# Mutating a minibinder against restriction endonuclease subunit S

A glycine, with no side chain to shield its backbone, sat in a helix at the binding site on restriction endonuclease subunit S from Thiothrix subterranea. A 76-residue minibinder lay across it and the neighbouring hydrophobic and charged residues.

Target sequence, possibly a single domain: MSFPLVSIGEFCLTGSGGTPSRKIPEYFDGNIPWVKSGDLRENIVTHVTEFISDEAVKKSSAKIVKEGAILLAMYGATVGRMAILGIEAATNQAVCNIVPDESKAFSKYVYYALLDKVPEFLSNAVGGAQPNISQGIIRETKIPLPPLPEQQRIAAILDKGVTESDAWSNIR

Starting binder: MNKFSKSEKDYEKVERFAKIVKSLASSMPSSTFEEIIVKLMRKFFKSSGPSREVKRDFIRKVFFVLLKQAEKKKKK

Backbone model:
């Protein structure tokens, strides 16, 4: 009847990043782009305001994540914001990176399917303006998983309908 | 008294577009539907006023219609 509902954790690797010690200024004087949750705006991230060094990555929980990863802000002022990583980069601890198995899922499809789930994540958080979304909740979330050709078709239609300059600029 | 807030009027617009999308999905070939849905989405998103949440709600409704269409093709 319906396509199978498959949990994100079943076919995606997930993780979070880290913040190198600010007490060591040399950690922030490098060439590795460092994405913060404020950089996520339902966009493809190709620009960042801060960069970290190789030593910073070695000495912290920051991890380099490949282009194409889905990013989701788990807490902070921008909780629930999403993006796709358009460059190889590290992220801060508030950003969940989600890397689908390419044999099972098209990243842009997973992005739209999770974007649909964000209101549900936020409504389950109790209290205040800044709820927390746990990596566990993300991993347990089930999305319908059609064959790859249908995933690509659905994502392409949505992309064409939501032009970068028109759809999201009207929000700003 | 204002009968509807701006956000309520925007959601009504989403419901109207979603109804049109659903009707078209059942009445035409897949390729023709895809061209029309892209044009309808662009027209809706070019209109001033809808918030990020309203636009996300419309994306969600189109996503569901596209999934249902894909399910019909699989069962054939």
């Amino acid at each position: 009847m319906s396509f199978p509902l498959v949990s994100i954790g079943e076919f995606c690797l997930t993780g979070s990043g880290g913040t190198p010690s600010r007490k060591i200024p040399e950690y922030f004087d490098g060439n590795i782009p460092w994405v913060k949750s404020g950089d996520l705006r339902e966009n493809i991230v190709t620009h960042v305001t801060e960069f970290i060094s190789d030593e910073a990555v070695k000495k912290s929980s920051a991890k380099i994540v490949k282009e194409g990863a889905i990013l989701l802000a788990m807490y902070g002022a921008t909780v629930g914001r999403m993006a796709i990583l358009g460059i190889e980069a590290a992220t801060n601890q508030a950003v969940c990176n989600i890397v689908p198995d390419e044999s099972k899922a098209f990243s842009k499809y997973v992005y739209y399917a999770l974007l649909d789930k964000v209101p549900e994540f936020l409504s389950n958080a109790v209290g205040g303006a800044q709820p927390n979304i746990s990596q566990g909740i993300i991993r347990e979330t089930k999305i319908p998983l059609p064959p790859l050709p249908e995933q690509q078709r659905i994502a392409a239609i949505l992309d064409k309908g939501v032009t970068e300059s028109d759809a999201w600029s009207n929000i700003r | 008294m204002n009968k509807f807030s701006k956000s309520e009027k925007d959601y009504e617009k989403v419901e109207r577009f979603a109804k049109i999308v659903k009707s078209l999905a059942s009445s035409m070939p897949s390729s023709t539907f895809e061209e029309i849905i892209v044009k309808l989405m662009r027209k809706f998103f070019k209109s001033s006023g809808p918030s990020r949440e309203v636009k996300r709600d419309f994306i969600r409704k189109v996503f569901f219609v596209l999934l249902k269409q894909a399910e019909k093709k699989k069962k054939k």

All structures and binding effects here were inferred by computation, not observed.

The binder's helix 2 ran along target I157, K160 and that glycine, G161. Helix 3 stretched from target E42, past D116 and L158, to F3. Each trial was made from the baseline, the best design up to that point. Mutations always refer to the binder.

## Trial 1: M41S, K46H, K55W

M41 packed against target L158 and G161, K46 had no steady partner, and K55 hydrogen-bonded to the target A167 backbone. Predicted binding was reduced, and the baseline stayed.

W55 spread over target E42, Y111, L115, V162, W168 and I171, while H46 grazed A167. S41 hydrogen-bonded to the G161 backbone but left L158, and binder R42 and F45 also lost contacts. Weakened packing along helix 2 may have outweighed the tryptophan's gains.

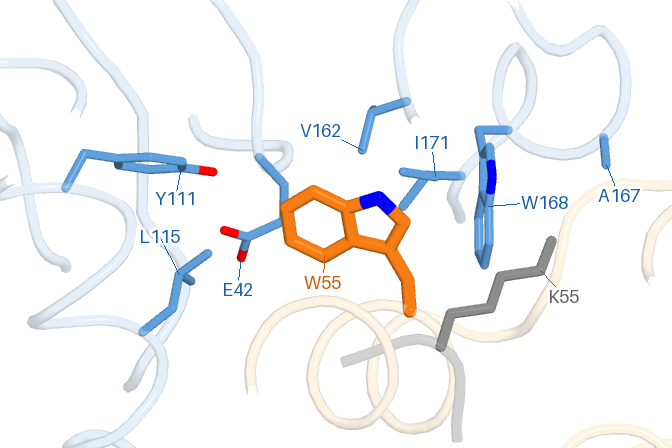
K55W near target L115, V162 and W168, with the old side chain gray, the new one orange and target residues blue. These views use one predicted model apiece and draw its polar contacts as dashes; the text counts only contacts that most of the models share.

## Trial 2: E34Q, L67D

E34 formed a salt bridge with target R153 and touched I157; L67 rested on target P144, P146 and I154. The pair was predicted to diminish binding sharply and was dropped.

No reliable bound structure emerged. Burying aspartate's charge on a nonpolar patch was a plausible cause, though E34Q was not tested separately.

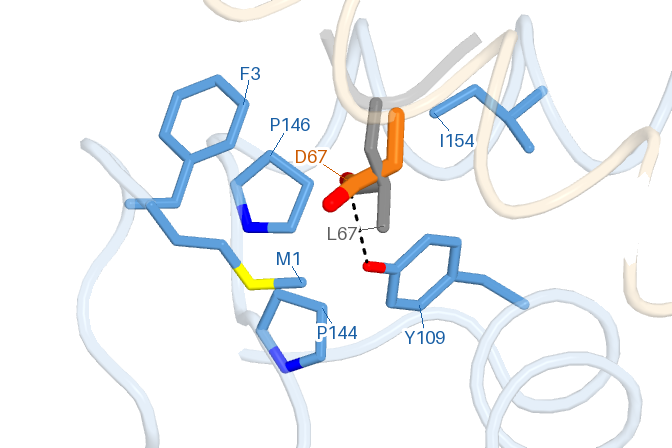
L67D beside target P144, P146 and I154.

## Trial 3: F45M, R56Q, L67A

F45 lay on target V162 and A167, R56 paired with target E42, and L67 covered the proline patch. This variant was expected to be a weaker binder and was set aside.

M45 kept only V162, Q56 had no lasting contact, and A67 merely brushed target F3 and I154. The lost salt bridge and thinner hydrophobic packing could each have contributed.

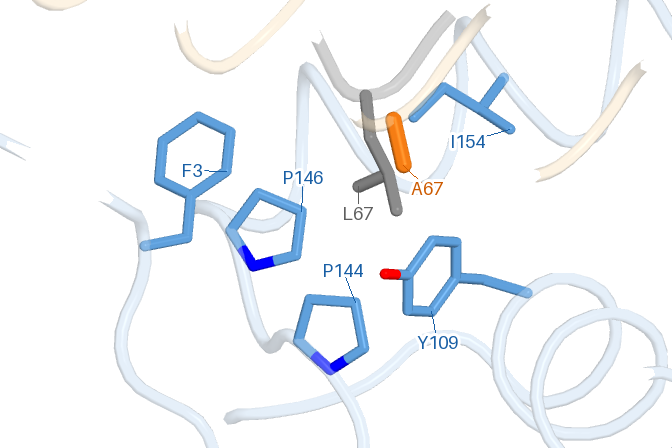
L67A among target F3, P144, P146 and I154.

## Trial 4: L67P

Proline alone replaced the leucine that packed on target P144, P146 and I154. Predicted binding was much weaker, so L67 remained.

The complex could not be modelled with confidence. Proline lacks the backbone NH needed for helical hydrogen bonding, so it probably distorted helix 3 as well as removing leucine's packing.

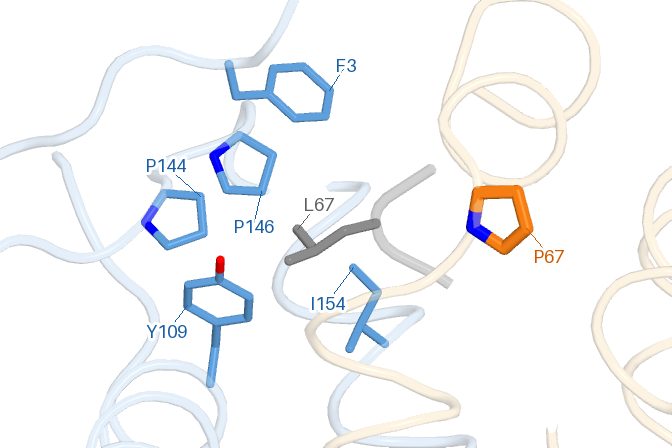
L67P laid onto the baseline pose, near target P144, P146 and I154.

## Trial 5: R42Q, F64Q

Binder R42 hydrogen-bonded to the target K160 backbone and packed on G161; F64 had no steady target contact. Predicted binding improved, and both mutations entered the baseline.

Q42 kept those contacts and added a backbone-to-backbone hydrogen bond with G161. Q64 hydrogen-bonded to target D116, which lost its salt bridge to binder R60, and binder R56 reached the target G80 backbone. Glutamine may have suited both sites by donating hydrogen bonds without adding charge, but the mutations' shares were unresolved.

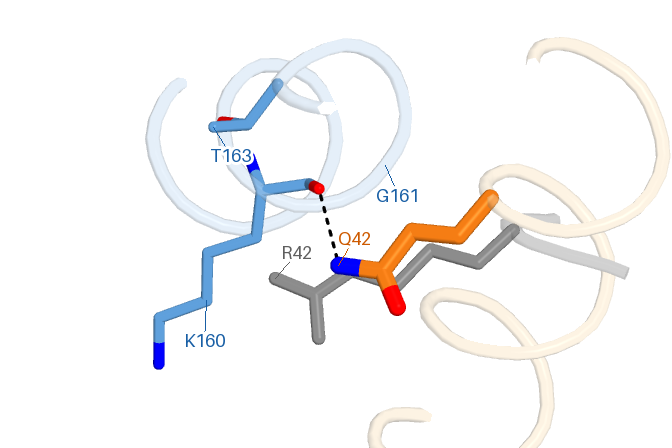
R42Q next to target K160, G161 and T163.

## Trial 6: E34A, K55R

E34 paired with target R153 and touched I157, while K55 now leaned on target W168. Predicted binding was essentially unchanged, and neither mutation was kept.

A34 still touched I157, and R55 found no steady partner. The R153 salt bridge therefore seemed dispensable, unless the two mutations offset each other.

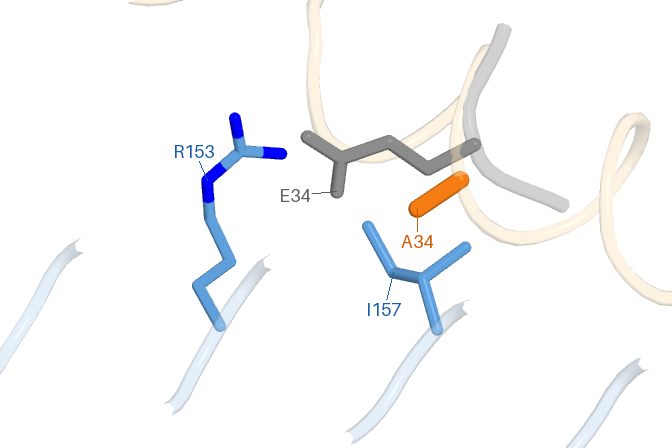
E34A opposite target R153 and I157.

## Trial 7: V38W, Q42T

V38 packed on target I157 and K160, and Q42 hydrogen-bonded to the backbone at K160 and G161. These mutations were predicted to diminish binding and were discarded.

W38 reached no partners beyond valine's, and T42 lost steady contact with the target. Threonine was probably too short to reach the backbone, although tryptophan's bulk may also have cost something.

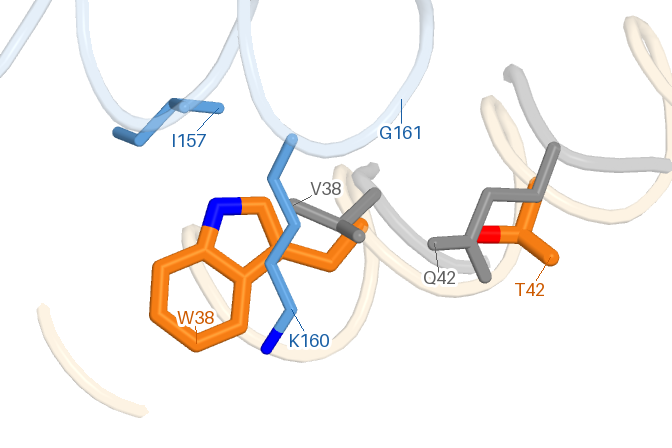
V38W and Q42T along target I157, K160 and G161.

## Trial 8: K74W

K74, near the binder's C-terminus, rested against target F3. Predicted binding stayed about level, as did the choice of baseline.

W74 touched both F3 and target P147. At this edge of the interface, the extra surface may have been too exposed to matter.

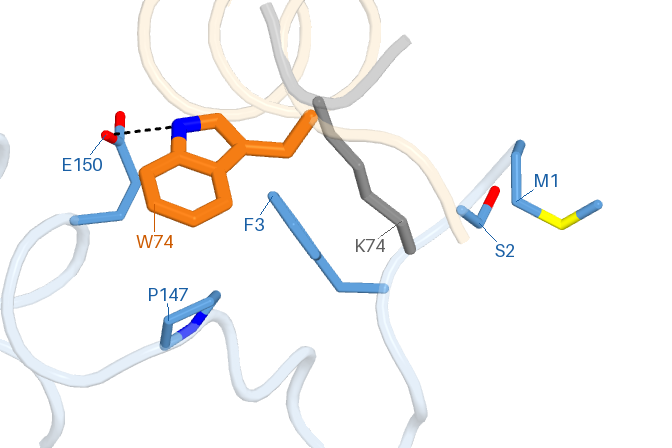
K74W near target F3 and P147.

## Trial 9: E34L, R52Q, R60I

E34 was paired with target R153. R52 formed a salt bridge with target E42 and touched W168, though it lay near the like-charged R41 and R81. R60 hydrogen-bonded to the target L115 backbone and packed on L115, D116 and P119. Predicted binding was weaker, so the baseline held.

L34 kept only I157, Q52 disengaged, and I60 lost the hydrogen bond and P119. Binder R56 also lost its salt bridge to target E42. Given trial 6, the losses along helix 3 were the likelier cause.

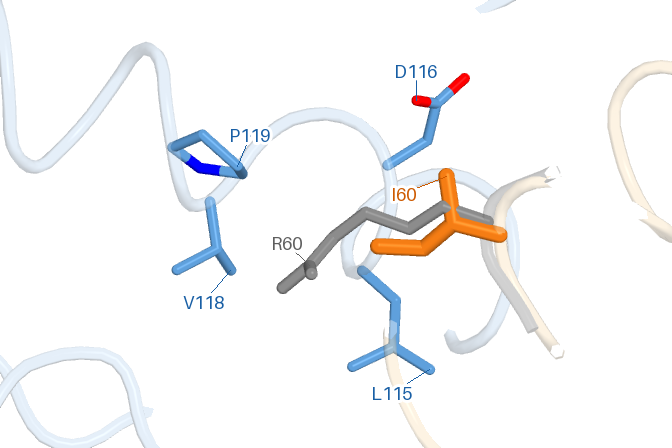
R60I facing target L115, D116, V118 and P119.

## Trial 10: I37A, V62A, L66K

I37 skimmed target I157, V62 sat on L158, and L66 packed on I154, I157 and L158. The result was expected to be a far weaker binder and was rejected.

No dependable pose was found. Lysine put a charge into the hydrophobic centre while the alanines removed nearby bulk, and either could have undone the interface.

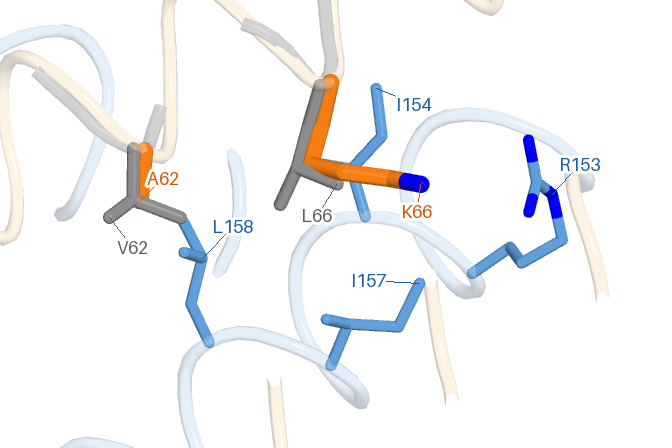
L66K and V62A against target I154, I157 and L158.

## Trial 11: E71L

E71 touched target S2 and F3. Leucine left predicted binding about the same and was not adopted.

L71 retained both contacts and added target M1. As in trial 8, more hydrophobic contact near the target's N-terminus seemed to offer little.

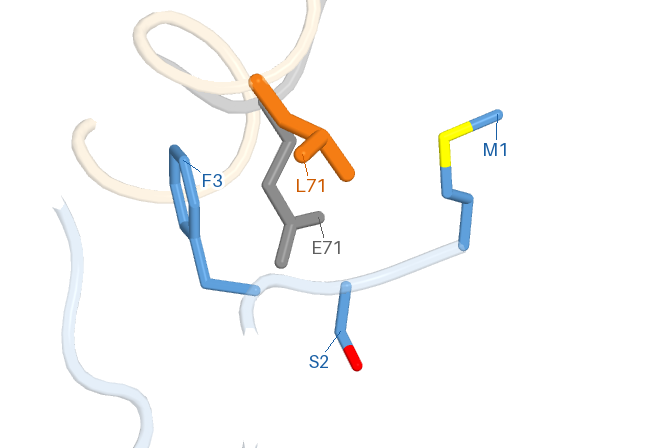
E71L beside target M1, S2 and F3.

## Trial 12: V38I, G49K, K55R

V38 lay on target I157 and K160, G49 sat in a loop without a steady partner, and K55 touched target W168. The combination was predicted to boost binding and became the baseline.

I38 kept valine's partners, K49 stayed clear of the target, and R55 grazed V162 and I171. Binder F45 gained target G161, while several contacts with W168 disappeared. Isoleucine may have fitted more snugly, or lysine stiffened the loop, but the contacts gave no clear explanation.

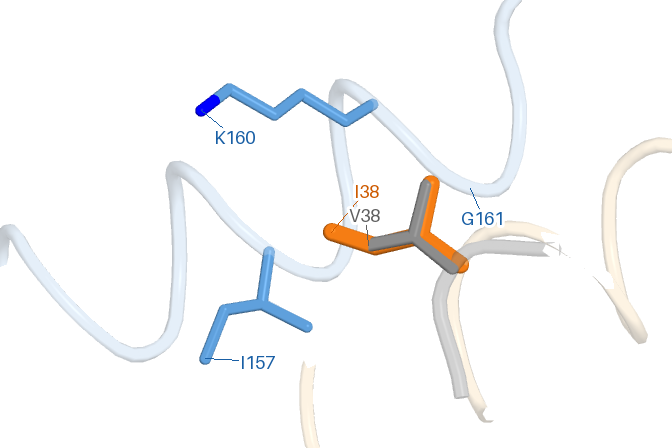
V38I over target I157, K160 and G161.

## Trial 13: I38Q, Q42N

I38 packed on target I157 and K160, and Q42 held the backbone at K160 and G161. Predicted binding was reduced, and the baseline was retained.

Q38 touched the same residues with a more polar side chain, while N42 gave up the hydrogen bonds and contacted target E164 instead. As in trial 7, a shorter residue at 42 apparently could not reach the backbone, but position 38 again changed alongside it.

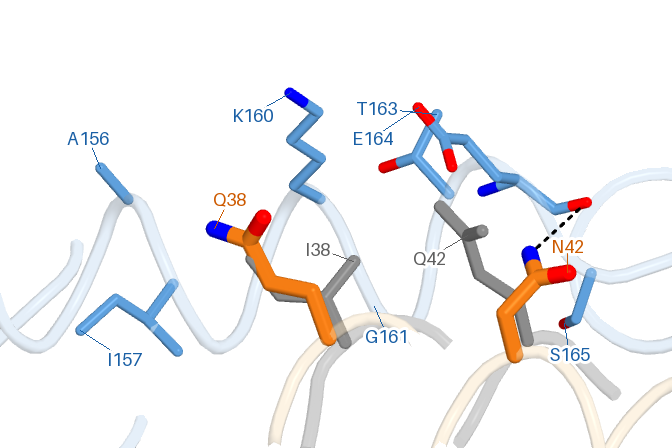
Q42N and I38Q near target I157, K160, G161 and E164.

## Trial 14: A70V

A70 sat against target F3 and E150. Predicted binding hardly moved, so alanine stayed.

V70 added a contact with target I154. There seemed to be room for a slightly larger residue, but little reward.

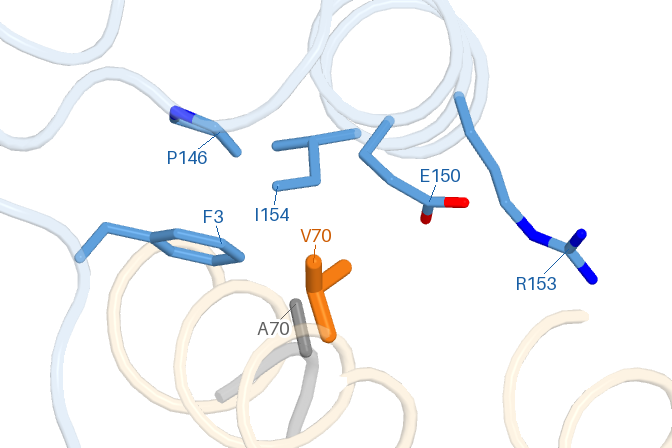
A70V among target F3, E150 and I154.

## Trial 15: V62M

V62 packed against target L158. Predicted binding was stronger with methionine, which was kept.

M62 only grazed L158, so target contacts did not explain the gain. Methionine favors helices more than valine does and may have steadied helix 3.

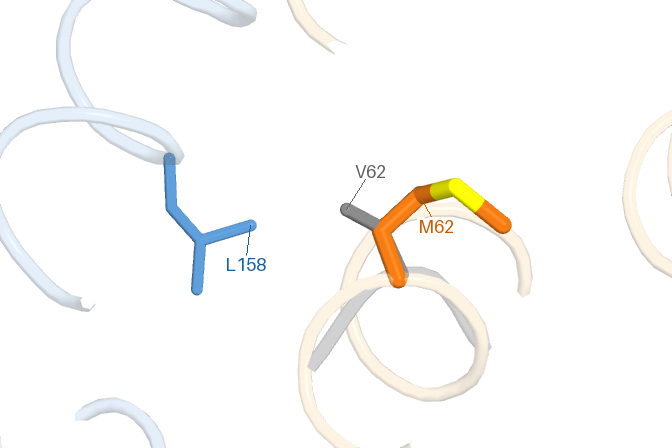
V62M next to target L158.

## The resulting design

The best design carried V38I, R42Q, G49K, K55R, V62M and F64Q. Its interface was modelled confidently, and its predicted binding was far stronger than the starting binder's.

Final binder: MNKFSKSEKDYEKVERFAKIVKSLASSMPSSTFEEIIIKLMQKFFKSSKPSREVRRDFIRKMFQVLLKQAEKKKKK

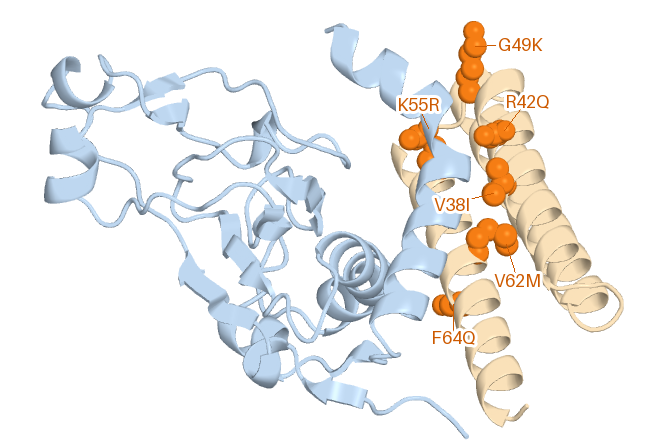
The final complex, with the target pale blue, the binder pale orange and the mutated side chains as orange spheres.

## What this target wants

The predictions favored a hydrophobic centre. Binder M41, F45, I59, F63, L66 and L67 covered target Y109, Y112, P144, I154, I157, L158 and V162, although I59 and F63 were never varied. The best design also had isoleucine at 38 and methionine at 62, the only gain traced to a single mutation.

Around that centre, the models favored long hydrogen-bond donors: binder Q42 to the target K160 backbone, Q64 to D116 and R60 to the L115 backbone. Arginines at 52 and 56 lay against target E42, with R56 forming a salt bridge. The salt bridge from binder E34 appeared optional, and extra hydrophobic contact at 70, 71 or 74 brought no clear benefit.

The predictions argued against proline at 67 and, less directly because other mutations came with them, against charge at 66 or 67, small residues at 41 or 67, and anything shorter than glutamine at 42.